Replacements in an antibody Fv against a bacterial flavoprotein-like target

The target was an NADPH-dependent FMN reductase-like domain-containing protein from bacteria.

Target sequence: MKPNILIITSSDGKNLELANKLNDLSKDFNGEFSVLKLSDYELPLYSTKEEENGTPEAAKALTDKFLSADGFIFLSPEYNGSVTPSFINSIAWVSRSGNEDWRSAFNNKPAAIGTHSGGGGNHVLMAMQSQLSFIGCHIVGRKLLTSYSKELNEDSAKSVLDLVAKLASK

Starting Fv, numbered sequentially along each chain: VH: EVQLQQSGGELAKPGASVKMSCKSSGYTFTKGDVHWAKQAAGAGLEWIGYINAKYDAAAYNAAFKGKATLAADKSSSTAYMAAAALTSEDSAVYYCAREVNRYLLYWGQGTTLTVSS VL: DVLMTQAPLTLPVSLGDQASISCRSSQASPRSRRRGFLEWYLQKPGQSPALLIYKASNRFSGVPDRFSGSGSGTDFTLKISRVEAEDLGVYYCFQRPGTSYTFGGGTKLEIK

The predicted pose of the binder on its target:
């Protein structure tokens, strides 16, 4: 059975375009790739106080998607040298909304990271690497950095898609 | 007023399938989950799973994976539970319950399923 | 999967007695931070279940103050200070840790 791989975008602009481009390129590889927009999930700001009111329906739905995934491709624009607030908030809820250990949606799953950034983009990639590896993802070494002056290298993208699919099949 | 109206009782033969319904009114169908529970005669409540129509997402008790399938139809504000390969152990009352403000505040009246021996 | 163990299974009482029902969860670790997800439901004879207590200790609207819930972590208790005839039925604890849910086995409150 083909692995289920989520291409996750934390914004609806150029990073959604990048997500769709990666999804189109993925058709030649052994995986069921799909695009997931974090903006589709109406998540309140995570807090322990909000958690005490029970798990929001959006958090349950997002967590179900993450738990069922065999691998990930995470995309975020660079906001102040880091990821978007929606990226951080989504990871916070998913790590708190499962039935098992807080890392269960991420632990031992391959993930690639990328960005379309208006600037350099290296800081957001470092932020994603730090957070996602900490919570248990195995981050693919090649990063997908794009900007207004740097288009996606399709050979690099295909290499990353193929690797994530192969690693997720195990 | 929020109401959950469940379909009528079912009599089935072993090996058959059944599909029961839970129609919501008085509440936005796409807001919150619909849960299902089983109660066999003389037994307690057993959680089956839930479905969220807005996100097209479902979760199941491991004991019911492969037995139960949950679906939702937004146009009719109706949730469905199907059960396959019926045995006498599937004879029970099946409840749907509506999650409102993150709690199961409204329950249907129950659908009795009898699987003949 | 979480197991919810209730005790006793059957609780015979006289009207006016105090009643105490316990619920123990098999899962504590990350779920202890979600102690507000423990609920109690009452199913009166011939009726569907109804919410009684939420967040372990909060009475739902219309629930008499003779009902009180307590506990945290893995151990929870429901107390009825003076049992009345309308309190008879089966009590279920219910835990909602994330995307999977579990009812306790139930405690039948009945007249001696």
């Amino acid at each position: 059975m083909k692995p289920n791989i989520l291409i996750i975008t934390s914004s609806d602009g150029k990073n959604l375009e990048l997500a769709n481009k990666l999804n189109d390129l993925s058709k030649d590889f052994n995986g069921e790739f799909s695009v997931l927009k974090l903006s589709d999930y109406e998540l309140p700001l995570y807090s322990t106080k909000e958690e005490e009111n029970g798990t929001p329906e959006a958090a349950k739905a997002l967590t179900d998607k993450f738990l069922s995934a065999d691998g990930f491709i995470f995309l975020s624009p660079e906001y102040n040298g880091s990821v978007t607030p929606s990226f951080i908030n989504s990871i916070a809820w998913v790590s708190r909304s499962g039935n098992e250990d807080w890392r269960s949606a991420f632990n031992n799953k391959p993930a690639a990271i990328g960005t379309h950034s208006g600037g350099g983009g290296n800081h957001v990639l470092m932020a994603m690497q730090s957070q996602l590896s900490f919570i248990g993802c195995h981050i693919v070494g090649r990063k997908l950095l794009t900007s207004y002056s740097k288009e996606l290298n399709e050979d690099s993208a295909k290499s990353v898609l193929d690797l994530v699919a192969k690693l997720a099949s195990k | 007023e929020v109401q959950l109206q469940q379909s009528g009782g079912e009599l089935a033969k072993p090996g058959a399938s059944v599909k029961m319904s839970c129609k919501s009114s008085g509440y936005t169908f796409t807001k919150g989950d619909v849960h299902w529970a089983k109660q066999a005669a003389g037994a307690g409540l057993e959680w089956i799973g839930y479905i969220n129509a807005k996100y097209d997402a479902a979760a199941y008790n491991a004991a019911f994976k492969g037995k139960a399938t949950l679906a939702a139809d937004k146009s009719s504000s109706t949730a469905y539970m199907a059960a396959a390969a019926l045995t006498s152990e599937d004879s029970a009352v099946y409840y749907c319950a509506r999650e409102v403000n993150r709690y199961l505040l409204y329950w249907g009246q129950g659908t009795t399923l009898t699987v003949s021996s | 999967d979480v197991l919810m163990t209730q005790a006793p299974l059957t609780l015979p009482v006289s009207l006016g007695d105090q009643a105490s029902i316990s619920c123990r969860s098999s899962q504590a670790s990350p779920r202890s931070r979600r102690r507000g997800f423990l609920e109690w439901y009452l199913q009166k004879p011939g009726q569907s279940p109804a919410l009684l207590i939420y967040k372990a200790s909060n009475r739902f609207s219309g629930v008499p103050d003779r009902f009180s819930g307590s506990g945290s972590g893995t151990d929870f208790t429901l107390k009825i200070s003076r049992v009345e005839a309308e309190d008879l039925g089966v009590y279920y604890c219910f835990q909602r840790p994330g995307t999977s849910y579990t009812f306790g086995g139930g405690t039948k409150l009945e007249i001696k």

All structures and binding outcomes here were predicted by computation, and none was measured.

For this binder, heavy-chain Gly32His in CDR-H1 was predicted to hinder binding. The glycine backbone had hydrogen-bonded to target Glu57. Histidine also bonded to Glu57, but heavy-chain Asn52 lost its hydrogen bond to that residue and heavy-chain Tyr55 stopped resting against it. The added ring may have crowded its neighbours. Glycine was kept.

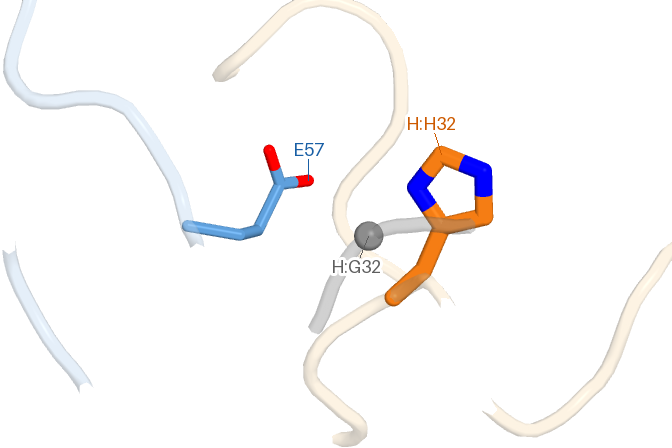
Heavy-chain Gly32His beside target Glu57, with the old residue in gray, the new one in orange and the target's residues in blue. These views use one predicted model apiece and draw its polar contacts as dashes; some don't hold up in repeat predictions, and the text doesn't count them.

The design with heavy-chain Asp33Phe in CDR-H1 and light-chain Arg34Lys in CDR-L1, modelled with the target, was seemingly a stronger binder. Asp33 had formed a salt bridge with target Lys60 but sat near the like charge of Glu57. Phenylalanine packed against both, plausibly relieving repulsion while covering their aliphatic stems. Lys34 made no steady contact, giving up the arginine's salt bridge to target Glu51 and hydrogen bond to the target Arg96 backbone. Heavy-chain Tyr50 and Tyr55 gained contacts with target Asp64 and Lys65 respectively, while light-chain Thr99 left Lys60. Neither replacement could be credited alone, and both were carried forward.

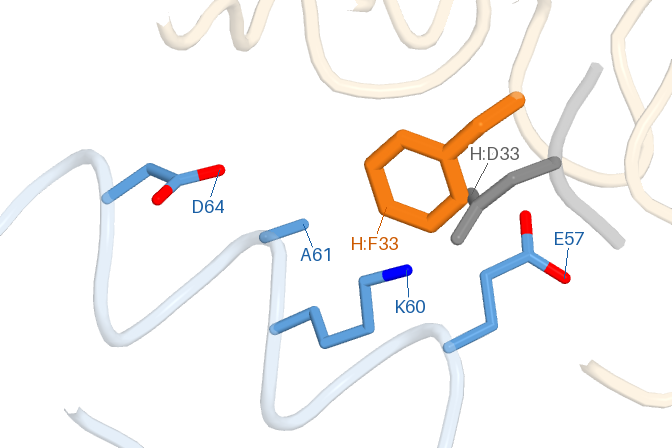
Heavy-chain Asp33Phe with target Glu57, Lys60, Ala61 and Asp64.

The light-chain Ser100Ile design, altered in CDR-L3, showed better predicted binding. In the best design so far, serine only grazed Asn99 in a target loop. Isoleucine packed against Asn99 and hydrogen-bonded to it through the backbone, and light-chain Thr99 came to rest on target Asp64. The branched side chain probably filled space and steadied the loop. It was carried forward.

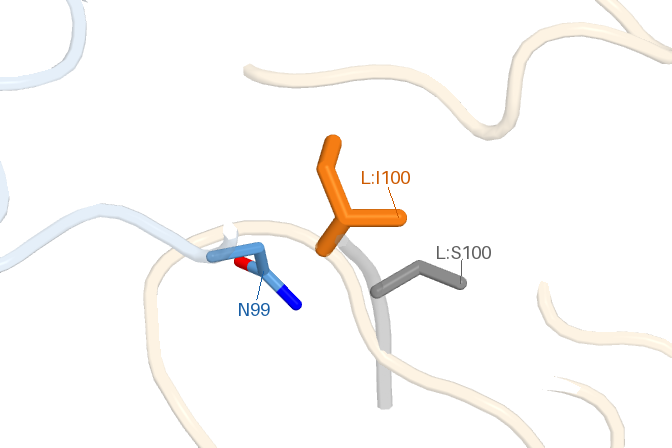
Light-chain Ser100Ile next to target Asn99.

Put simply, light-chain Thr99Arg in CDR-L3 was expected to make the binder stick less tightly. Threonine had nestled against Thr63 and Asp64 on a target helix. Arginine left Thr63, reached Leu67 and formed a salt bridge with Asp64, while keeping the backbone hydrogen bond to target Asn99. Light-chain Gly98 also gained a backbone bond to Asn99. These contacts did not explain the decline, though ordering a long, charged side chain can cost as much as its salt bridge returns. Threonine stayed.

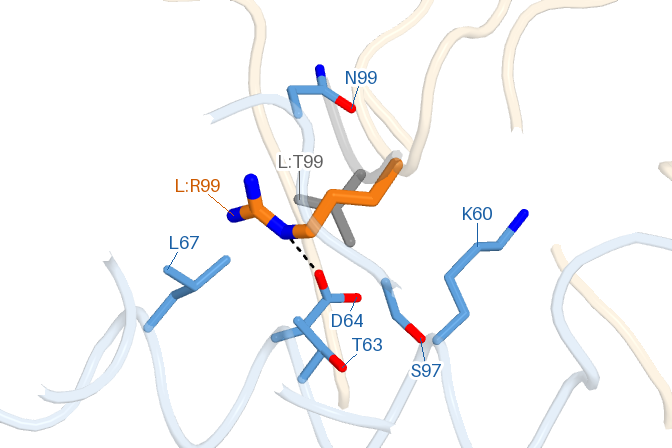
Light-chain Thr99Arg among target Lys60, Thr63, Asp64, Leu67, Ser97 and Asn99.

With light-chain Phe37Ser in CDR-L1, the model held the target about equally tightly. The ring had lain against target Gly54, and serine made no lasting contact. The salt bridge to target Glu51 passed from light-chain Arg33 to light-chain Arg31, which also bonded to the target Arg96 backbone. Light-chain Lys34 settled on Glu51, and light-chain Thr99 slipped off Asp64. This reshuffling may have offset the missing ring. The replacement was not kept.

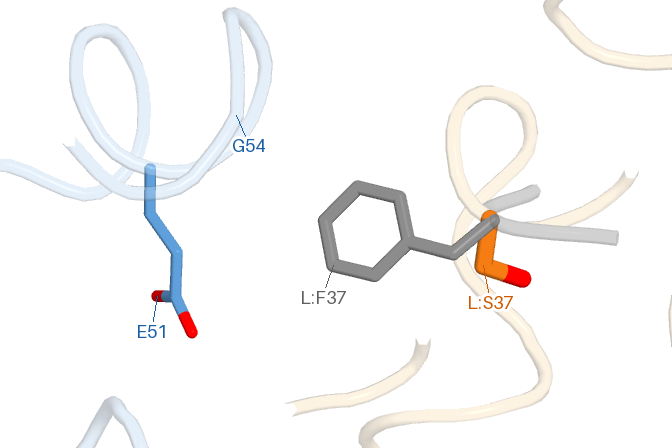
Light-chain Phe37Ser with target Glu51 and Gly54.

Carrying heavy-chain Arg102Leu in CDR-H3 and light-chain Arg31Lys in CDR-L1, the binder was predicted to bind worse than the best design so far. Arg102 had packed on target Gly54 and hydrogen-bonded to the backbone of Asn53 and Gly54. Leucine, with no side-chain donors, merely brushed this stretch. Arg31 had been in slight contact with target Glu100, Asp101 and Trp102, whereas lysine found no steady partner. Light-chain Thr99 also lost its packing on Asp64. The missing hydrogen bonds were a plausible cause, but the effects could not be separated. Both arginines stayed.

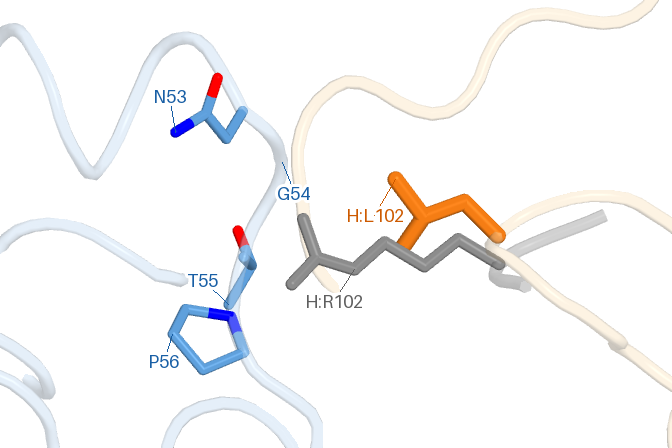
Heavy-chain Arg102Leu alongside target Asn53, Gly54, Thr55 and Pro56.

For this binder, light-chain Arg96Glu in CDR-L3 was predicted to help binding. The arginine had placed a positive charge close to target Lys60. Glutamate made no steady contact, so the benefit probably came from removing repulsion. Elsewhere in the light chain, Arg31 gained a salt bridge to target Glu51, and Lys34 and Thr99 gained hydrogen bonds to target Thr55 and Asn99 respectively. The replacement was carried forward.

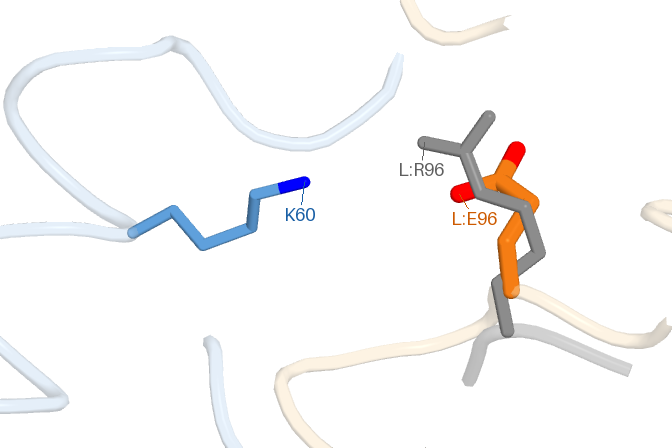
Light-chain Arg96Glu near target Lys60.

The design combining heavy-chain Arg102His with light-chain Thr99Arg, modelled in the complex, was seemingly little different as a binder. Histidine still packed on target Gly54 but lacked the arginine's hydrogen bonds to the Asn53 and Thr55 backbone. Arg99 again bridged to target Asp64 and reached Leu67, this time keeping Thr63 and adding Ser97, though only its backbone bonded to Asn99. Heavy-chain Phe33 lost contact with target Ala61, and light-chain Arg31 lost its bridge to Glu51. Gains and losses may have cancelled, and the result suggested that neither original residue was indispensable. Neither replacement was kept.

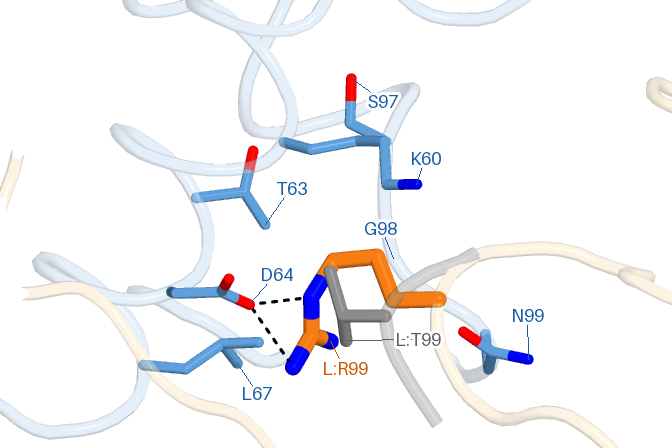
Light-chain Thr99Arg with target Lys60, Thr63, Asp64, Leu67, Ser97, Gly98 and Asn99.

The light-chain Ser32Gly design, altered in CDR-L1, showed essentially unchanged predicted binding. Neither residue made steady contact with the target, and any added flexibility seemed to matter little. Serine stayed.

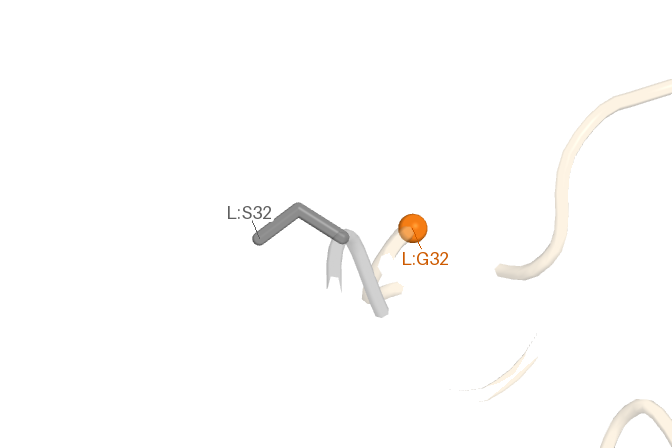
Light-chain Ser32Gly, with no target residue near enough to be drawn.

Put simply, heavy-chain Tyr50Ser in CDR-H2 was expected to loosen the binder's grip. Tyrosine had packed on target Lys60 and Asp64, a helical turn apart, and hydrogen-bonded to Asp64. Serine kept a hydroxyl but was apparently too short to reach either. Heavy-chain Ala57 gained contact with target Lys65, while light-chain Thr99 lost a hydrogen bond to Asn99. Tyrosine was retained.

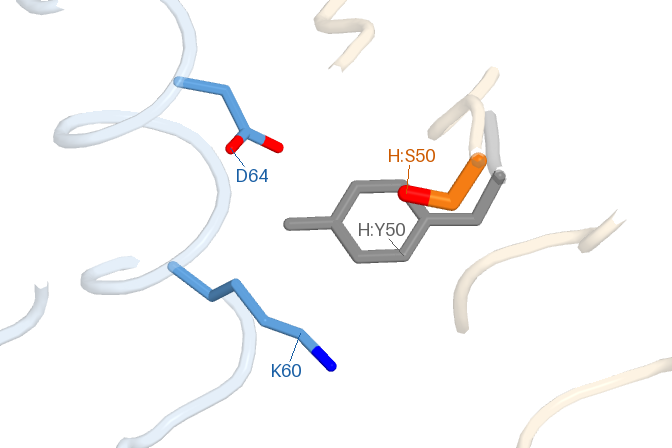
Heavy-chain Tyr50Ser facing target Lys60 and Asp64.

With heavy-chain Tyr55Gln in CDR-H2 and light-chain Ile100Pro in CDR-L3, the target was predicted to be held far more weakly. The model could not place this binder reliably, so its new contacts were unknown. Tyr55 had covered target Tyr41, Ala58 and Ala61 and bonded to Lys65 through its backbone, and glutamine would be a poor cover for that largely nonpolar patch. Ile100 had packed on target Asn99 and made a backbone hydrogen bond to it, which proline, rigid and lacking an amide hydrogen, could disrupt. Either or both may have been responsible, and both were dropped.

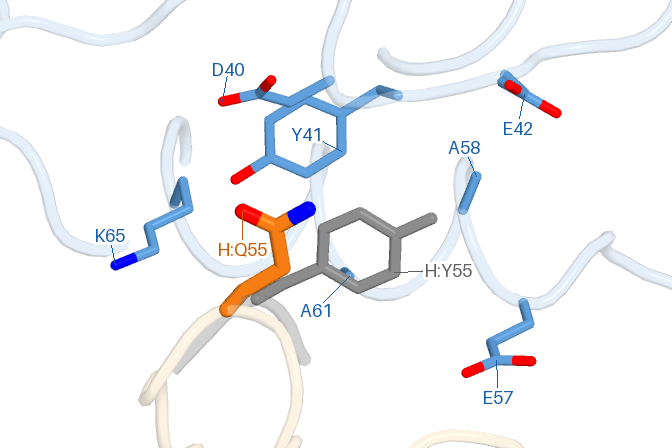
Heavy-chain Tyr55Gln, laid onto the earlier design's pose, with target Asp40, Tyr41, Glu42, Glu57, Ala58, Ala61 and Lys65.

Carrying heavy-chain Lys31Asp in CDR-H1, the binder was computed to bind much like the best design so far. Lysine had only skimmed target Glu57, and aspartate had no steady contact. Heavy-chain Arg102 gained packing on target Thr55, and light-chain Phe37 on Asn53. The position was probably too peripheral for its charge to matter. Lysine stayed.

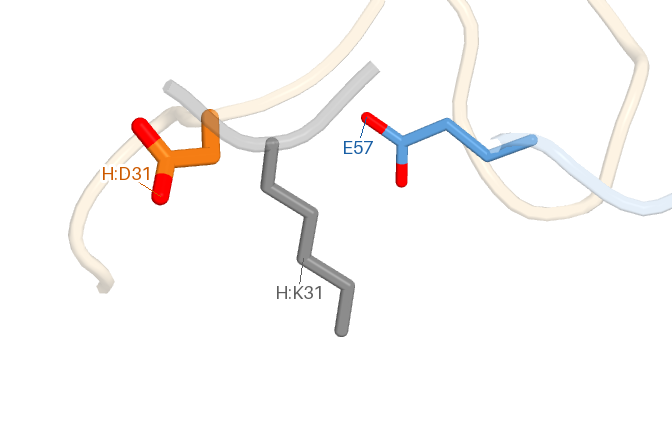
Heavy-chain Lys31Asp near target Glu57.

For this binder, light-chain Tyr101Trp in CDR-L3 was predicted to hinder binding. Tyrosine had hydrogen-bonded to target Lys60, which tryptophan hardly reached. Light-chain Arg31 also lost its bridge to Glu51, and light-chain Thr99 its packing on Asp64. The indole has no hydroxyl to accept a bond from lysine, and its bulk may have shifted the neighbouring loops. Tyrosine was kept.

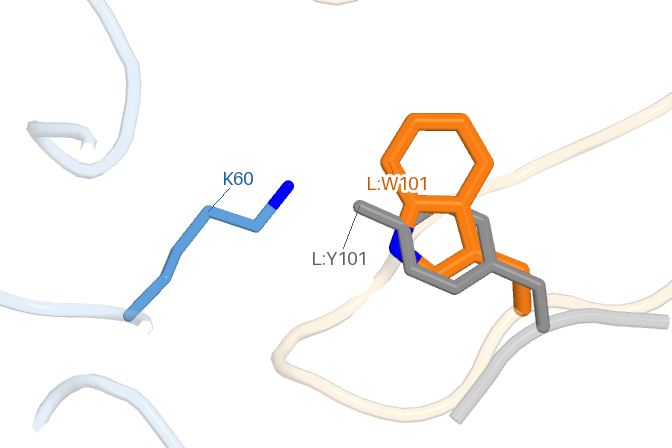
Light-chain Tyr101Trp beside target Lys60.

The light-chain Pro30Phe design, altered in CDR-L1 and modelled with the target, was seemingly a stronger binder. Proline had packed only on target Asn99. Phenylalanine spread across target Arg96, Gly98, Asn99, Glu100, Asp101 and Trp102, and light-chain Thr99 gained a hydrogen bond to Asp64. The broad ring probably buried loop surface that proline had left open. It was carried forward.

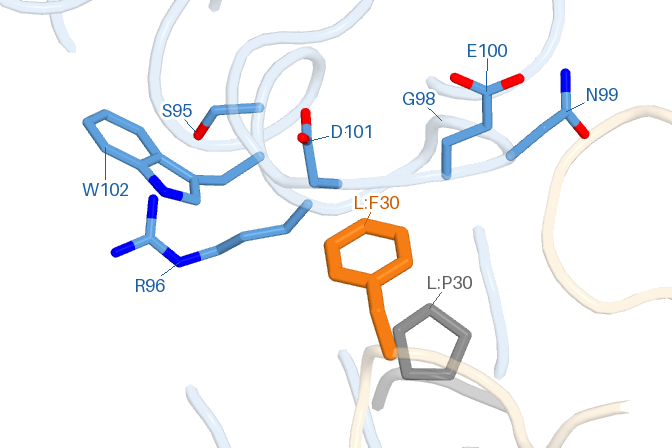
Light-chain Pro30Phe with target Ser95, Arg96, Gly98, Asn99, Glu100, Asp101 and Trp102.

This last design was the best overall, with a confidently modelled interface and far better predicted binding than the start. It carried heavy-chain Asp33Phe and light-chain Pro30Phe, Arg34Lys, Arg96Glu and Ser100Ile.

Final sequences: VH: EVQLQQSGGELAKPGASVKMSCKSSGYTFTKGFVHWAKQAAGAGLEWIGYINAKYDAAAYNAAFKGKATLAADKSSSTAYMAAAALTSEDSAVYYCAREVNRYLLYWGQGTTLTVSS VL: DVLMTQAPLTLPVSLGDQASISCRSSQASFRSRKRGFLEWYLQKPGQSPALLIYKASNRFSGVPDRFSGSGSGTDFTLKISRVEAEDLGVYYCFQEPGTIYTFGGGTKLEIK

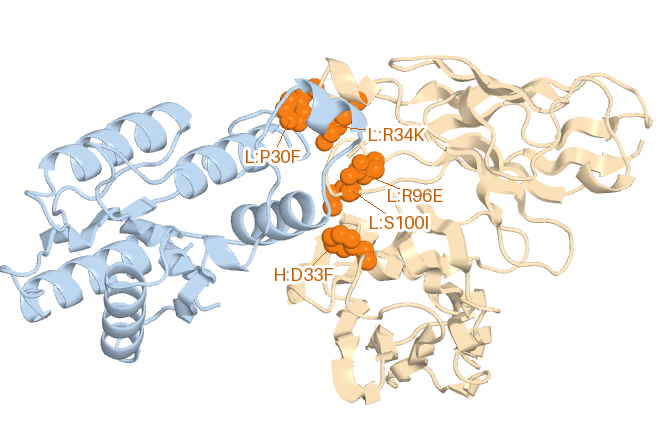
The whole final complex, with the target in pale blue, the binder in pale orange and side chains that differ from the start as orange spheres.

Against the target helix running from Glu57 to Lys65, the predictions favored aromatic cover: heavy-chain Tyr50, along with heavy-chain Phe33 and Tyr55, although those two were changed only in paired replacements. They favored keeping heavy-chain Gly32 small beside Glu57. Target Lys60 was best met by the hydroxyl of light-chain Tyr101 and by nearby acid, with heavy-chain Glu99 forming a salt bridge and light-chain Glu96 taking the place of a positive charge.

At the target loop around Asn99, the predictions favored substantial hydrophobic side chains, light-chain Phe30 and Ile100, with compact light-chain Thr99 linking that loop to the helix. Heavy-chain Arg102 supplied hydrogen bonds to the target backbone from Asn53 to Thr55, though histidine was tolerated in one pairing. Heavy-chain position 31 and light-chain positions 32 and 37 accepted the replacements tried. The predictions argued against like charges near Lys60, crowding at Glu57, removing the interface tyrosines, and assuming that a new salt bridge is an improvement.